User: A tryptophan in a loop marks the site I'm asking about, on a CheX-like phosphatase domain protein from Actinomycetota. The two sequences are below.
Target: MRTGALRPEEGQMQTGELTYGAAPEMVAELVSLAWSTFVGSEIGRVDDEVATTDVMCSSISIHGPWSATLLLYCQQQVATASTASVLGMDPAEVEQGDVRDIMGELANIIGGNLKGAVSDDNAAWKLSLPVVSDGMQTVPGSKLTTQLAFIGPWGLIGCQIREHE
Starting minibinder: SRPERIRFIAELRRALRERYGPDPEYDASDPEDEAALIVASARNPEGRPPVSPDLVRRAEAFLARR

Predicted starting complex, target first:
């Protein structure tokens, strides 16, 4: 049932059509789905700030009439534990190369699904290869349009959408 | 196995990024096309960073199973 408190974009209101762009709620669903299906753990959306120091970061870009970079980041312990879960390994045995591989694959899964959700047959759409770094990435000439935070069993996960301009 | 497939796909993508950069002309959603590009790179170096012979063999095996 709808309550009396309503923001125009969430609900069922006559918000603008999302022809080229991504609603934050849809991005949040894709991130949660990737963790539940690929990592095998539940994560929940929160309002907390996610630290950008001492993080692993992966990114992937969509190019088309709407162009943006999705960034996924978390502290090393979250990345390592998620990797251990994906690979069925003891976290103590996880190597940094494995962590980078899994962070990249998460970006690719989320970015691929995001591309599928925002694209149409009226234009050419392309997905870049993922970029993984020790530390937060910058995207020169971009505008932060979505900032999300999640809490999982091992800590906080951050996600940003930065639109290219 | 699933872990082996995941590591293989990640390795394909790392090698392609190293060789070609994060080229927006790629559609990074099809591992079969990426494996084929890795195999082709072994036959045509083009002055680009070399691809591991082990990765080439695994890409060939991946393509052969389809």
């Amino acid at each position: 049932m709808r309550t009396g408190a309503l923001r125009p974009e969430e609900g069922q209101m006559q918000t603008g059509e999302l022809t080229y762009g991504a609603a934050p709620e849809m991005v949040a669903e894709l991130v949660s789905l990737a963790w539940s299906t690929f990592v095998g753990s539940e994560i929940g959306r929160v309002d907390d700030e996610v630290a950008t120091t001492d993080v692993m970061c992966s990114s992937i870009s969509i190019h088309g009439p709407w162009s943006a970079t999705l960034l996924l980041y978390c502290q090393q312990q979250v990345a390592t534990a998620s990797t251990a879960s994906v690979l069925g390994m003891d976290p103590a045995e996880v190597e940094q190369g494995d962590v980078r591989d899994i962070m990249g694959e998460l970006a690719n899964i989320i970015g691929g699904n995001l591309k599928g959700a925002v694209s149409d047959d009226n234009a050419a759409w392309k997905l870049s290869l993922p970029v993984v770094s020790d530390g937060m990435q910058t995207v020169p000439g971009s505008k932060l349009t979505t900032q999300l935070a999640f809490i999982g069993p091992w800590g906080l996960i951050g996600c940003q959408i930065r639109e290219h301009e | 196995s699933r872990p082996e497939r995941i590591r293989f796909i990640a390795e394909l993508r790392r090698a392609l990024r190293e060789r070609y950069g994060p080229d927006p002309e790629y559609d990074a959603s099809d591992p079969e096309d990426e494996a084929a590009l890795i195999v082709a790179s072994a036959r045509n170096p083009e002055g680009r960073p070399p691809v591991s012979p082990d990765l080439v063999r695994r890409a060939e095996a991946f393509l052969a199973r389809r």
What does the site offer a binder?

Reply: The tryptophan is the target's W125. It shares its loop with K126, L127, S128, L129 and P130, so that stretch is largely nonpolar with one positive charge. Helices beside it carry the acids D98, D101 and E105, along with N108 and K115. Everything I say about structure or binding is a sensible guess from a structure prediction model; none of it has been measured.

User: Start with L37V, in the binder's second helix. Is this mutant predicted to bind worse than the starting design?

Reply: No, it is predicted to bind better, so it becomes the parent. The contacts don't explain why. The model finds no reliable docking for the starting design, and in the mutant V37 has no lasting contact with the target. Valine is simply a slightly smaller nonpolar side chain than leucine.

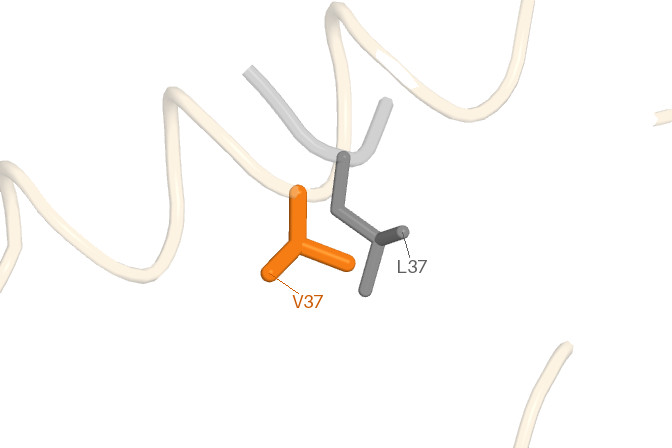
Close-up of L37V, old side chain gray and new one orange; no residue of the target, which is colored blue, is close enough to be drawn. Dashes in these pictures mark polar contacts in a single prediction; the text goes by what most predictions agree on, which may be fewer bonds.

User: Next, R13E, G21M and E34R together. Does this mutant show enhanced predicted affinity over the parent?

Reply: No, it is strongly diminished, and the parent stays. In the parent, R13 on the binder's first helix forms a salt bridge with the target's E105, hydrogen-bonds to N108 and packs against N108 and L129. G21 and E34 only graze L129. The mutant has no dependable docked arrangement. R13E probably hurts, since it sets an acid facing an acid, but the three mutations aren't separated.

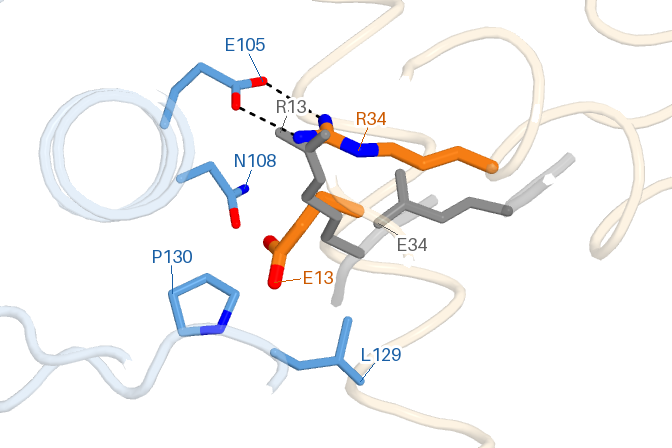
Close-up of R13E and E34R with the target's E105, N108, L129 and P130.

User: How does the mutant with A10L, P24G and A28P compare with the parent in predicted affinity?

Reply: It falls far short, so the parent is kept. A10, on the first helix, packs against the target's D101. In the loop, P24 packs on L129, while A28 does the same and also pairs backbone to backbone with L127. None of this survives in a trustworthy model. One plausible factor is size: leucine is bulkier than alanine and brings only nonpolar surface to an acid.

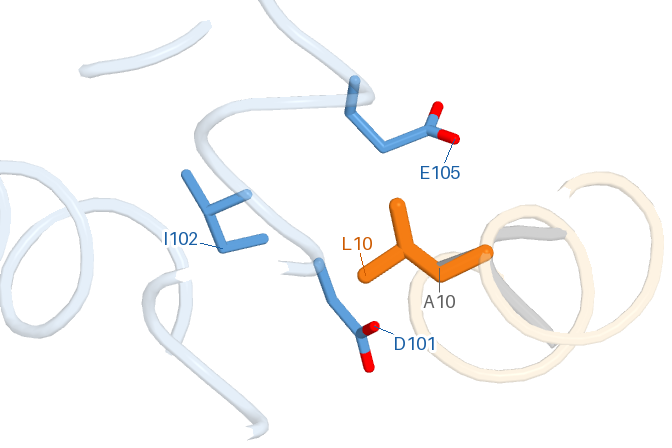
Close-up of A10L, laid onto the parent's pose, with the target's D101, I102 and E105.

User: Is the mutant with R7E, I9V and A28S predicted to be worse than the parent?

Reply: Yes, far worse, and it is set aside. R7, on the first helix, makes a salt bridge with the target's D98; I9 has only a slight contact with E105; A28 holds its backbone pairing with L127 and packs on L129. The mutant's docking can't be modelled reliably. R7E likely matters, because it turns an attraction to D98 into a repulsion, though it is not tested alone.

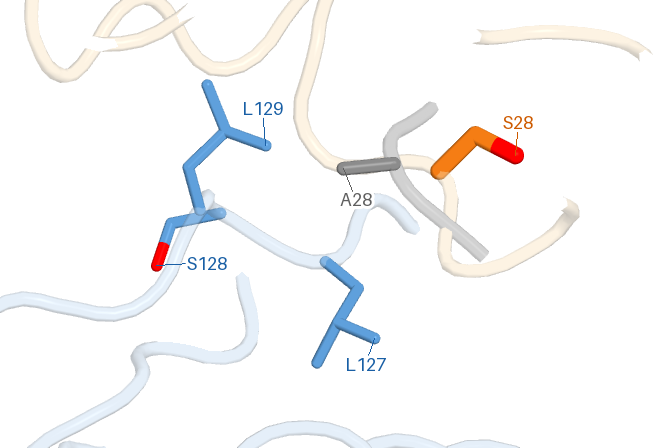
Close-up of A28S, laid onto the parent's pose, with the target's L127, S128 and L129.

User: Does combining P3D, R7V and P22L enhance predicted affinity over the parent?

Reply: No, it lowers it greatly, and the parent remains. P3 packs on the target's L87 at the start of the first helix, R7 pairs with D98, and the loop's P22 packs on V131 while its backbone bonds with that of L129. The prediction no longer gives a firm interface. P3D puts a charge against a leucine and R7V removes one facing an acid; either could contribute.

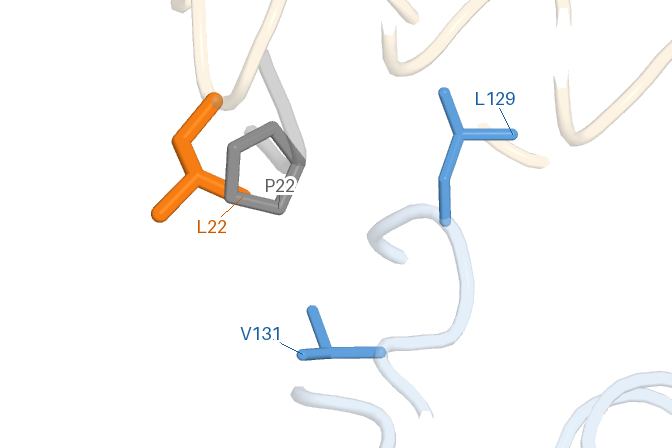
Close-up of P22L, laid onto the parent's pose, with the target's L129 and V131.

User: Now a single mutation, Y26F. How does it compare with the parent in predicted affinity?

Reply: It falls far short, so Y26 stays. This loop residue touches the target's L127 and L129 only lightly, and the mutant has no well-defined docking. Phenylalanine keeps the aromatic ring and loses just the hydroxyl. Such light contacts don't account for so large a predicted drop.

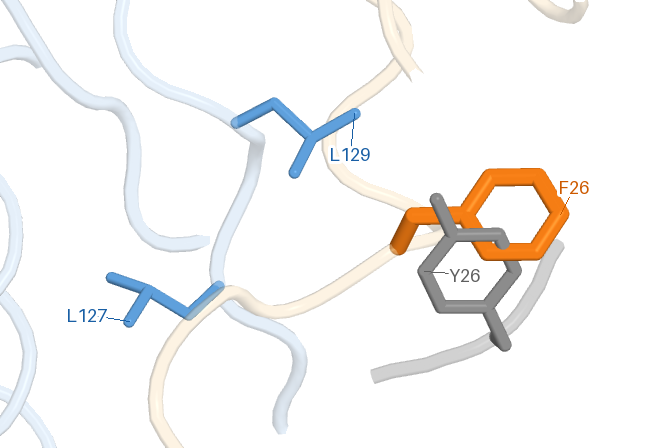
Close-up of Y26F, laid onto the parent's pose, with the target's L127 and L129.

User: Is the mutant with R13H, P22M and P24L predicted to be worse than the parent?

Reply: Yes, it is worse, and the parent stands. Here the model does show an interface. H13 keeps a hydrogen bond to the target's E105 and packs on N108, but the salt bridge and the L129 contact are gone. M22 loses P22's contacts with L129 and V131, whereas L24 still packs on L129. Elsewhere, P3 leaves L87, D23 loses its hydrogen bond to H63, and E25 loses its backbone bond to K126. Histidine is usually a weaker partner for an acid than arginine, which may be part of it.

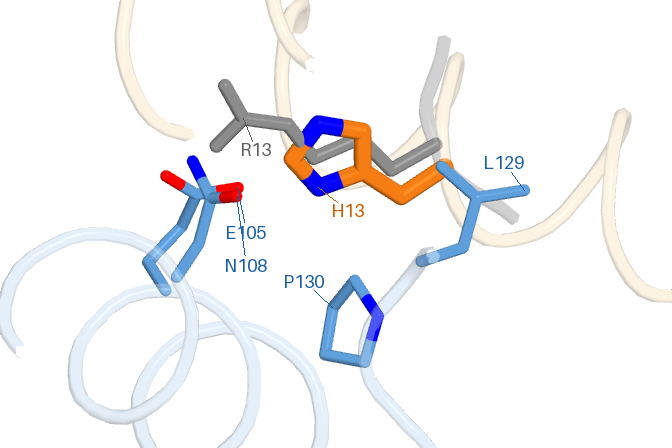
Close-up of R13H with the target's E105, N108, L129 and P130.

User: Does the mutant with P3L, R13K and R14H show enhanced predicted affinity over the parent?

Reply: No, it is much diminished, and it isn't carried forward. In the parent, P3 packs on the target's L87, R13 serves E105, N108 and L129, and R14 makes a salt bridge with D101. All are lost from any confident model. R13K keeps the positive charge, so charge at 13 can't be the whole story; R14H, which weakens the charge facing D101, may contribute.

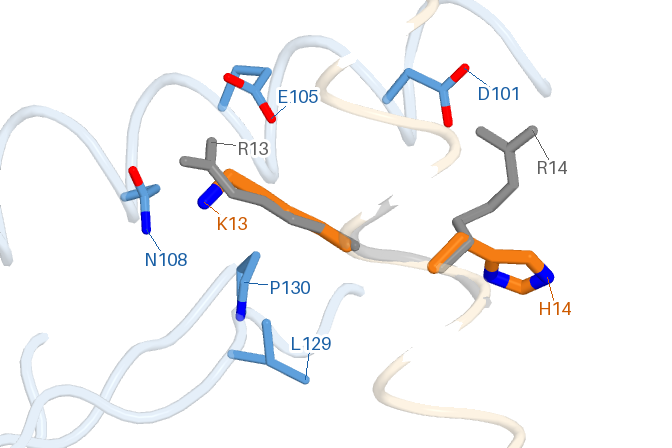
Close-up of R13K and R14H, laid onto the parent's pose, with the target's D101, E105, N108, L129 and P130.

User: How does P24V, on its own, compare with the parent in predicted affinity?

Reply: It falls short, so P24 stays in the parent. P24 packs on the target's L129 from the loop, and the mutant's docking is uncertain. Valine is also nonpolar, so polarity doesn't explain the loss. Proline's stiffer backbone may help hold this loop in shape.

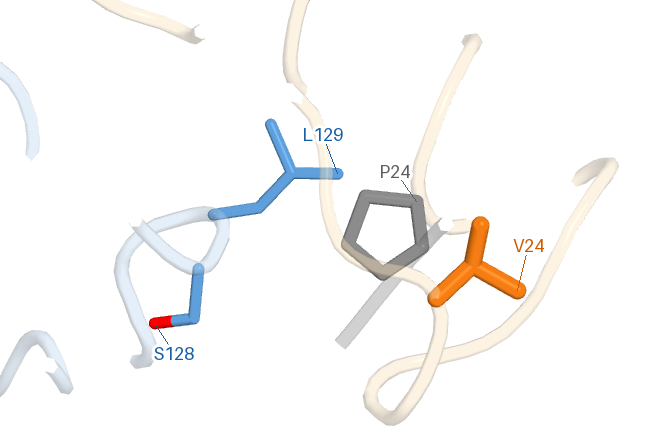
Close-up of P24V with the target's S128 and L129.

User: Is the mutant with R7N, D27H and A28M predicted to be worse than the parent?

Reply: Yes, far worse; the parent is unchanged. R7 pairs with the target's D98. In the loop, D27 makes a salt bridge with K115 and its side chain bonds to the backbone of L127, next to A28's own backbone pairing with L127. The model can't place the mutant with confidence. R7N and D27H both give up a charge that faces its opposite, a likely but unseparated cost.

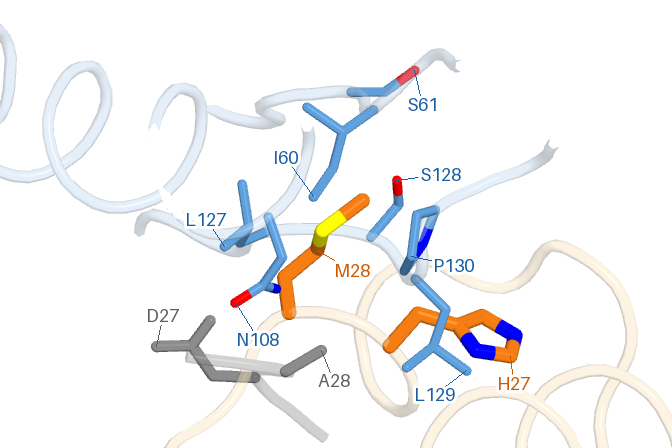
Close-up of D27H and A28M, laid onto the parent's pose, with the target's I60, S61, N108, L127, S128, L129 and P130.

User: Does the mutant with R13M, L16G and D23S show enhanced predicted affinity?

Reply: No, it is far lower than the parent's, and the parent is retained. R13 loses its charge for the target's E105. L16, further along the first helix, packs on L129, and glycine has no side chain to replace it. D23, in the loop, hydrogen-bonds to H63. No clear interface is predicted for the mutant, and the loss of both charge and nonpolar surface is a reasonable suspect.

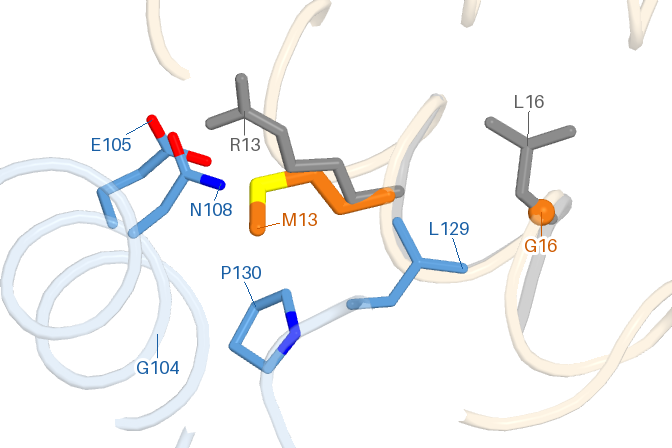
Close-up of R13M and L16G, laid onto the parent's pose, with the target's G104, E105, N108, L129 and P130.

User: How does the mutant with A10W, Y26W and A28K compare with the parent in predicted affinity?

Reply: It falls far short and is dropped. A10 packs on the target's D101, Y26 brushes L127 and L129, and A28 packs on L129 beside its backbone bond to L127. The mutant gives no convincing docked model. Tryptophan is far larger than alanine, so crowding at 10 is a fair guess, with the other two mutations possibly adding to it.

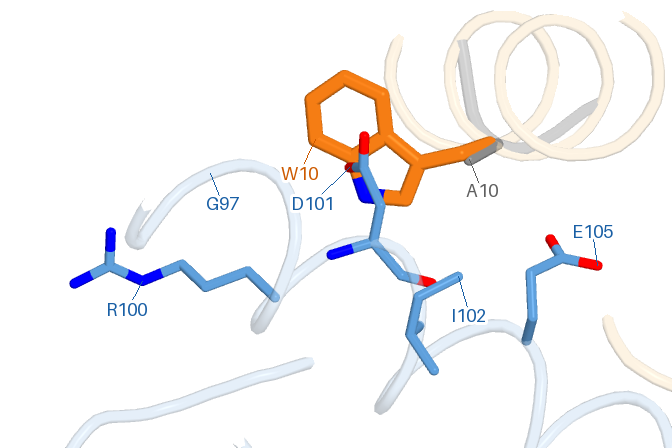
Close-up of A10W, laid onto the parent's pose, with the target's G97, R100, D101, I102 and E105.

User: Is the mutant with I6M, R14A and D27Q predicted to be worse than the parent?

Reply: Yes, far worse, so nothing changes in the parent. I6, on the first helix, packs on the target's F38; R14 pairs with D101; D27 pairs with K115 and bonds to the backbone of L127. The predicted docking falls apart. R14A and D27Q each remove a charge facing an opposite one, which probably costs more than the mild nonpolar swap I6M.

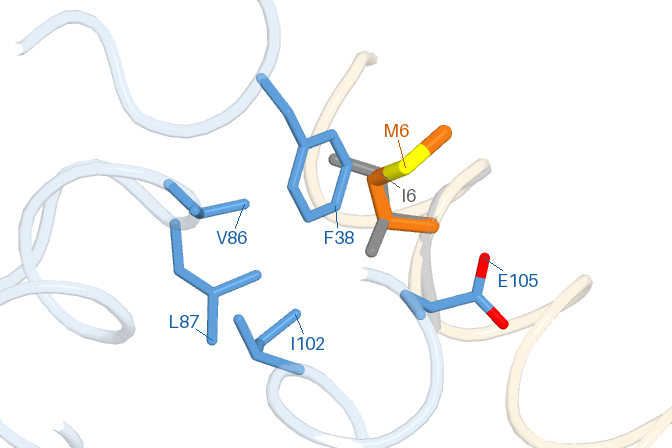
Close-up of I6M, laid onto the parent's pose, with the target's F38, V86, L87, I102 and E105.

User: Does the mutant with P3A, P22F and S29D show enhanced predicted affinity over the parent?

Reply: No, it is greatly diminished, and the parent holds. P3 packs on the target's L87, P22 on V131 with a backbone bond to L129, and the loop's S29 hydrogen-bonds to K115. The mutant has no secure interface in the model. P22F is a large increase in size and may not fit, but the combination leaves that open.

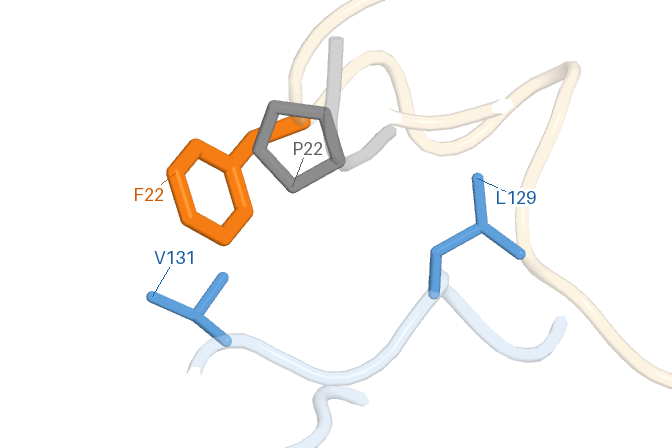
Close-up of P22F, laid onto the parent's pose, with the target's L129 and V131.

User: How does the mutant with L16P, E25V and A28V compare with the parent in predicted affinity?

Reply: It falls far short, and the parent is kept. L16 packs on the target's L129 from the first helix, E25's backbone bonds to K126, and A28's backbone pairs with L127. These contacts have no dependable counterpart in the mutant. Proline tends to disrupt helices, so L16P is a likely contributor, though not a proven one.

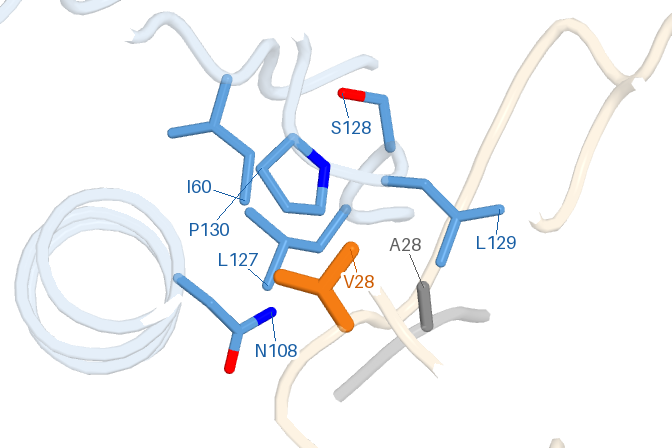
Close-up of A28V, laid onto the parent's pose, with the target's I60, N108, L127, S128, L129 and P130.

User: Is the mutant with I6L, E25D and S29D predicted to be worse than the parent?

Reply: Yes, far worse, and it is rejected. I6 packs on the target's F38, E25 reaches K126 through its backbone, and S29 hydrogen-bonds to K115. The mutant's docking is unresolved. I6L and E25D are conservative, and S29D puts an acid near a lysine, so the parent's contacts offer no clear reason for the loss.

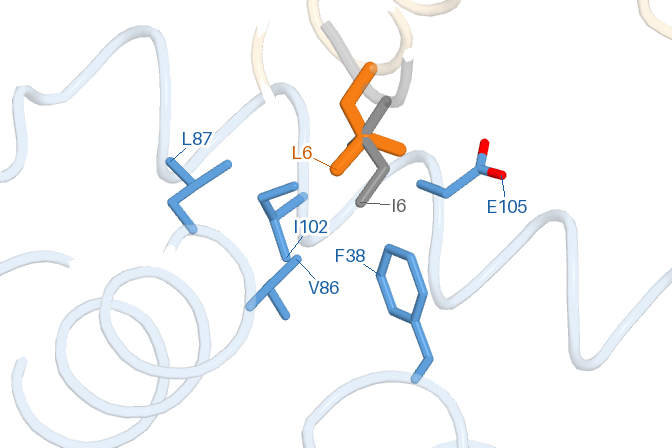
Close-up of I6L with the target's F38, V86, L87, I102 and E105.

User: Does the mutant with I9A, Y26F and N44E show enhanced predicted affinity over the parent?

Reply: Yes, greatly enhanced, and it becomes the new parent. A9 gives up I9's slight contact with the target's E105, F26 lightly touches K126 and L127, and N44E lies in a loop away from the target. Elsewhere, D23 now packs on H63 and forms a salt bridge with K126, and R13 packs on P130. R13's bond to N108 and E25's backbone bond to K126 are lost. The new pairing of opposite charges may help. Y26F alone is predicted to be harmful in the earlier parent, so its effect depends on its company, and no single mutation earns the credit.

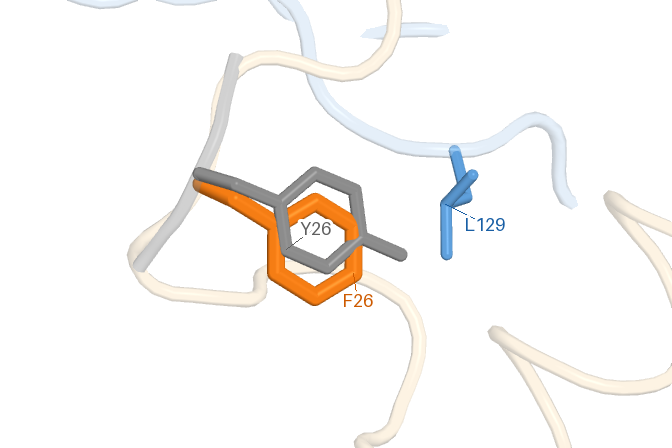
Close-up of Y26F, made alongside I9A and N44E, with the target's L129.

User: On that parent, how does the mutant with P24V, E34F and E46D compare in predicted affinity?

Reply: It outperforms the parent and replaces it. V24 still packs on the target's L129 but loses P24's backbone bond to K126. On the second helix, E34 only skims L129, while F34 packs against it. D46, in a loop, touches nothing on the target. R13 gains a bond to the backbone of D101 and packs on E105, and E25 bonds to H63; R13's packing on N108 and P22's contacts with L129 and V131 disappear. Swapping a charge for an aromatic ring beside a leucine plausibly helps, but E34F isn't isolated, and P24V alone is predicted to hurt the earlier parent.

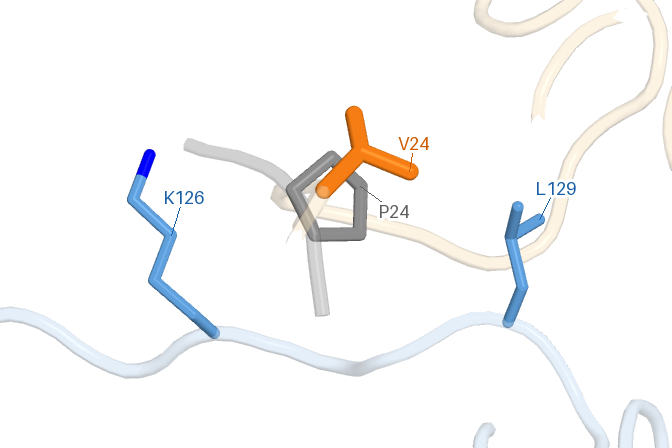
Close-up of P24V, made alongside E34F and E46D, with the target's K126 and L129.

User: Which design is the overall best, and what does this target want from a binder?

Reply: That last mutant is the best, predicted to bind far better than the starting design, with a confident modelled interface.
Final design: SRPERIRFAAELRRALRERYGPDVEFDASDPEDFAAVIVASAREPDGRPPVSPDLVRRAEAFLARR

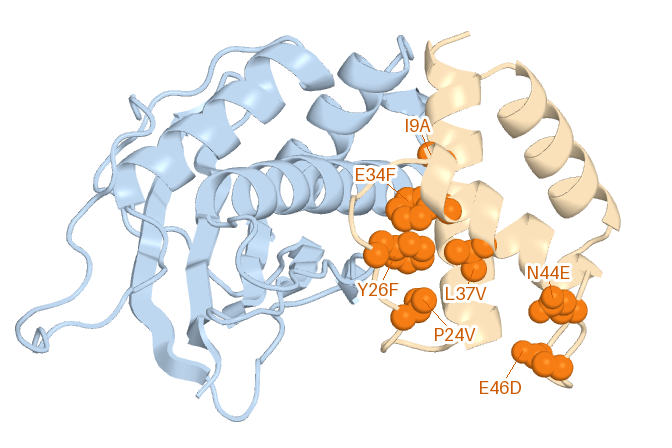
The whole final complex, target pale blue and binder pale orange, with the side chains that differ from the start shown as orange spheres.

The predictions favor a first helix that sets positive charge against the target's acids: R7 toward D98, R14 toward D101, R13 toward E105. Every replacement tried at these positions sits in a losing mutant, though always with other mutations. Arginine looks like the safest choice at 13, since the mutant with lysine also fails. Near the same helix, P3 and I6 supply nonpolar contact to L87, F38 and V86, and A10 is best kept small beside D101.

The loop from 22 to 29 needs its backbone in place as much as its side chains. In the final model, F26 pairs with L127 through its backbone and packs on L129, D27 forms a salt bridge with K126, E25 bonds to H63, and S29 bonds to N108. A28 is best left alone, as all five replacements fall in losing mutants. L129 wants nonpolar neighbors, such as V24 and F34.

What to avoid is an acid at 7 or 13, bulk at 10, and glycine or proline at 16, each an inference from mixed mutants. Y26F and P24V carry the last caution: both are predicted to hurt alone and both belong to the best design, so a mutation is worth judging again when its surroundings change.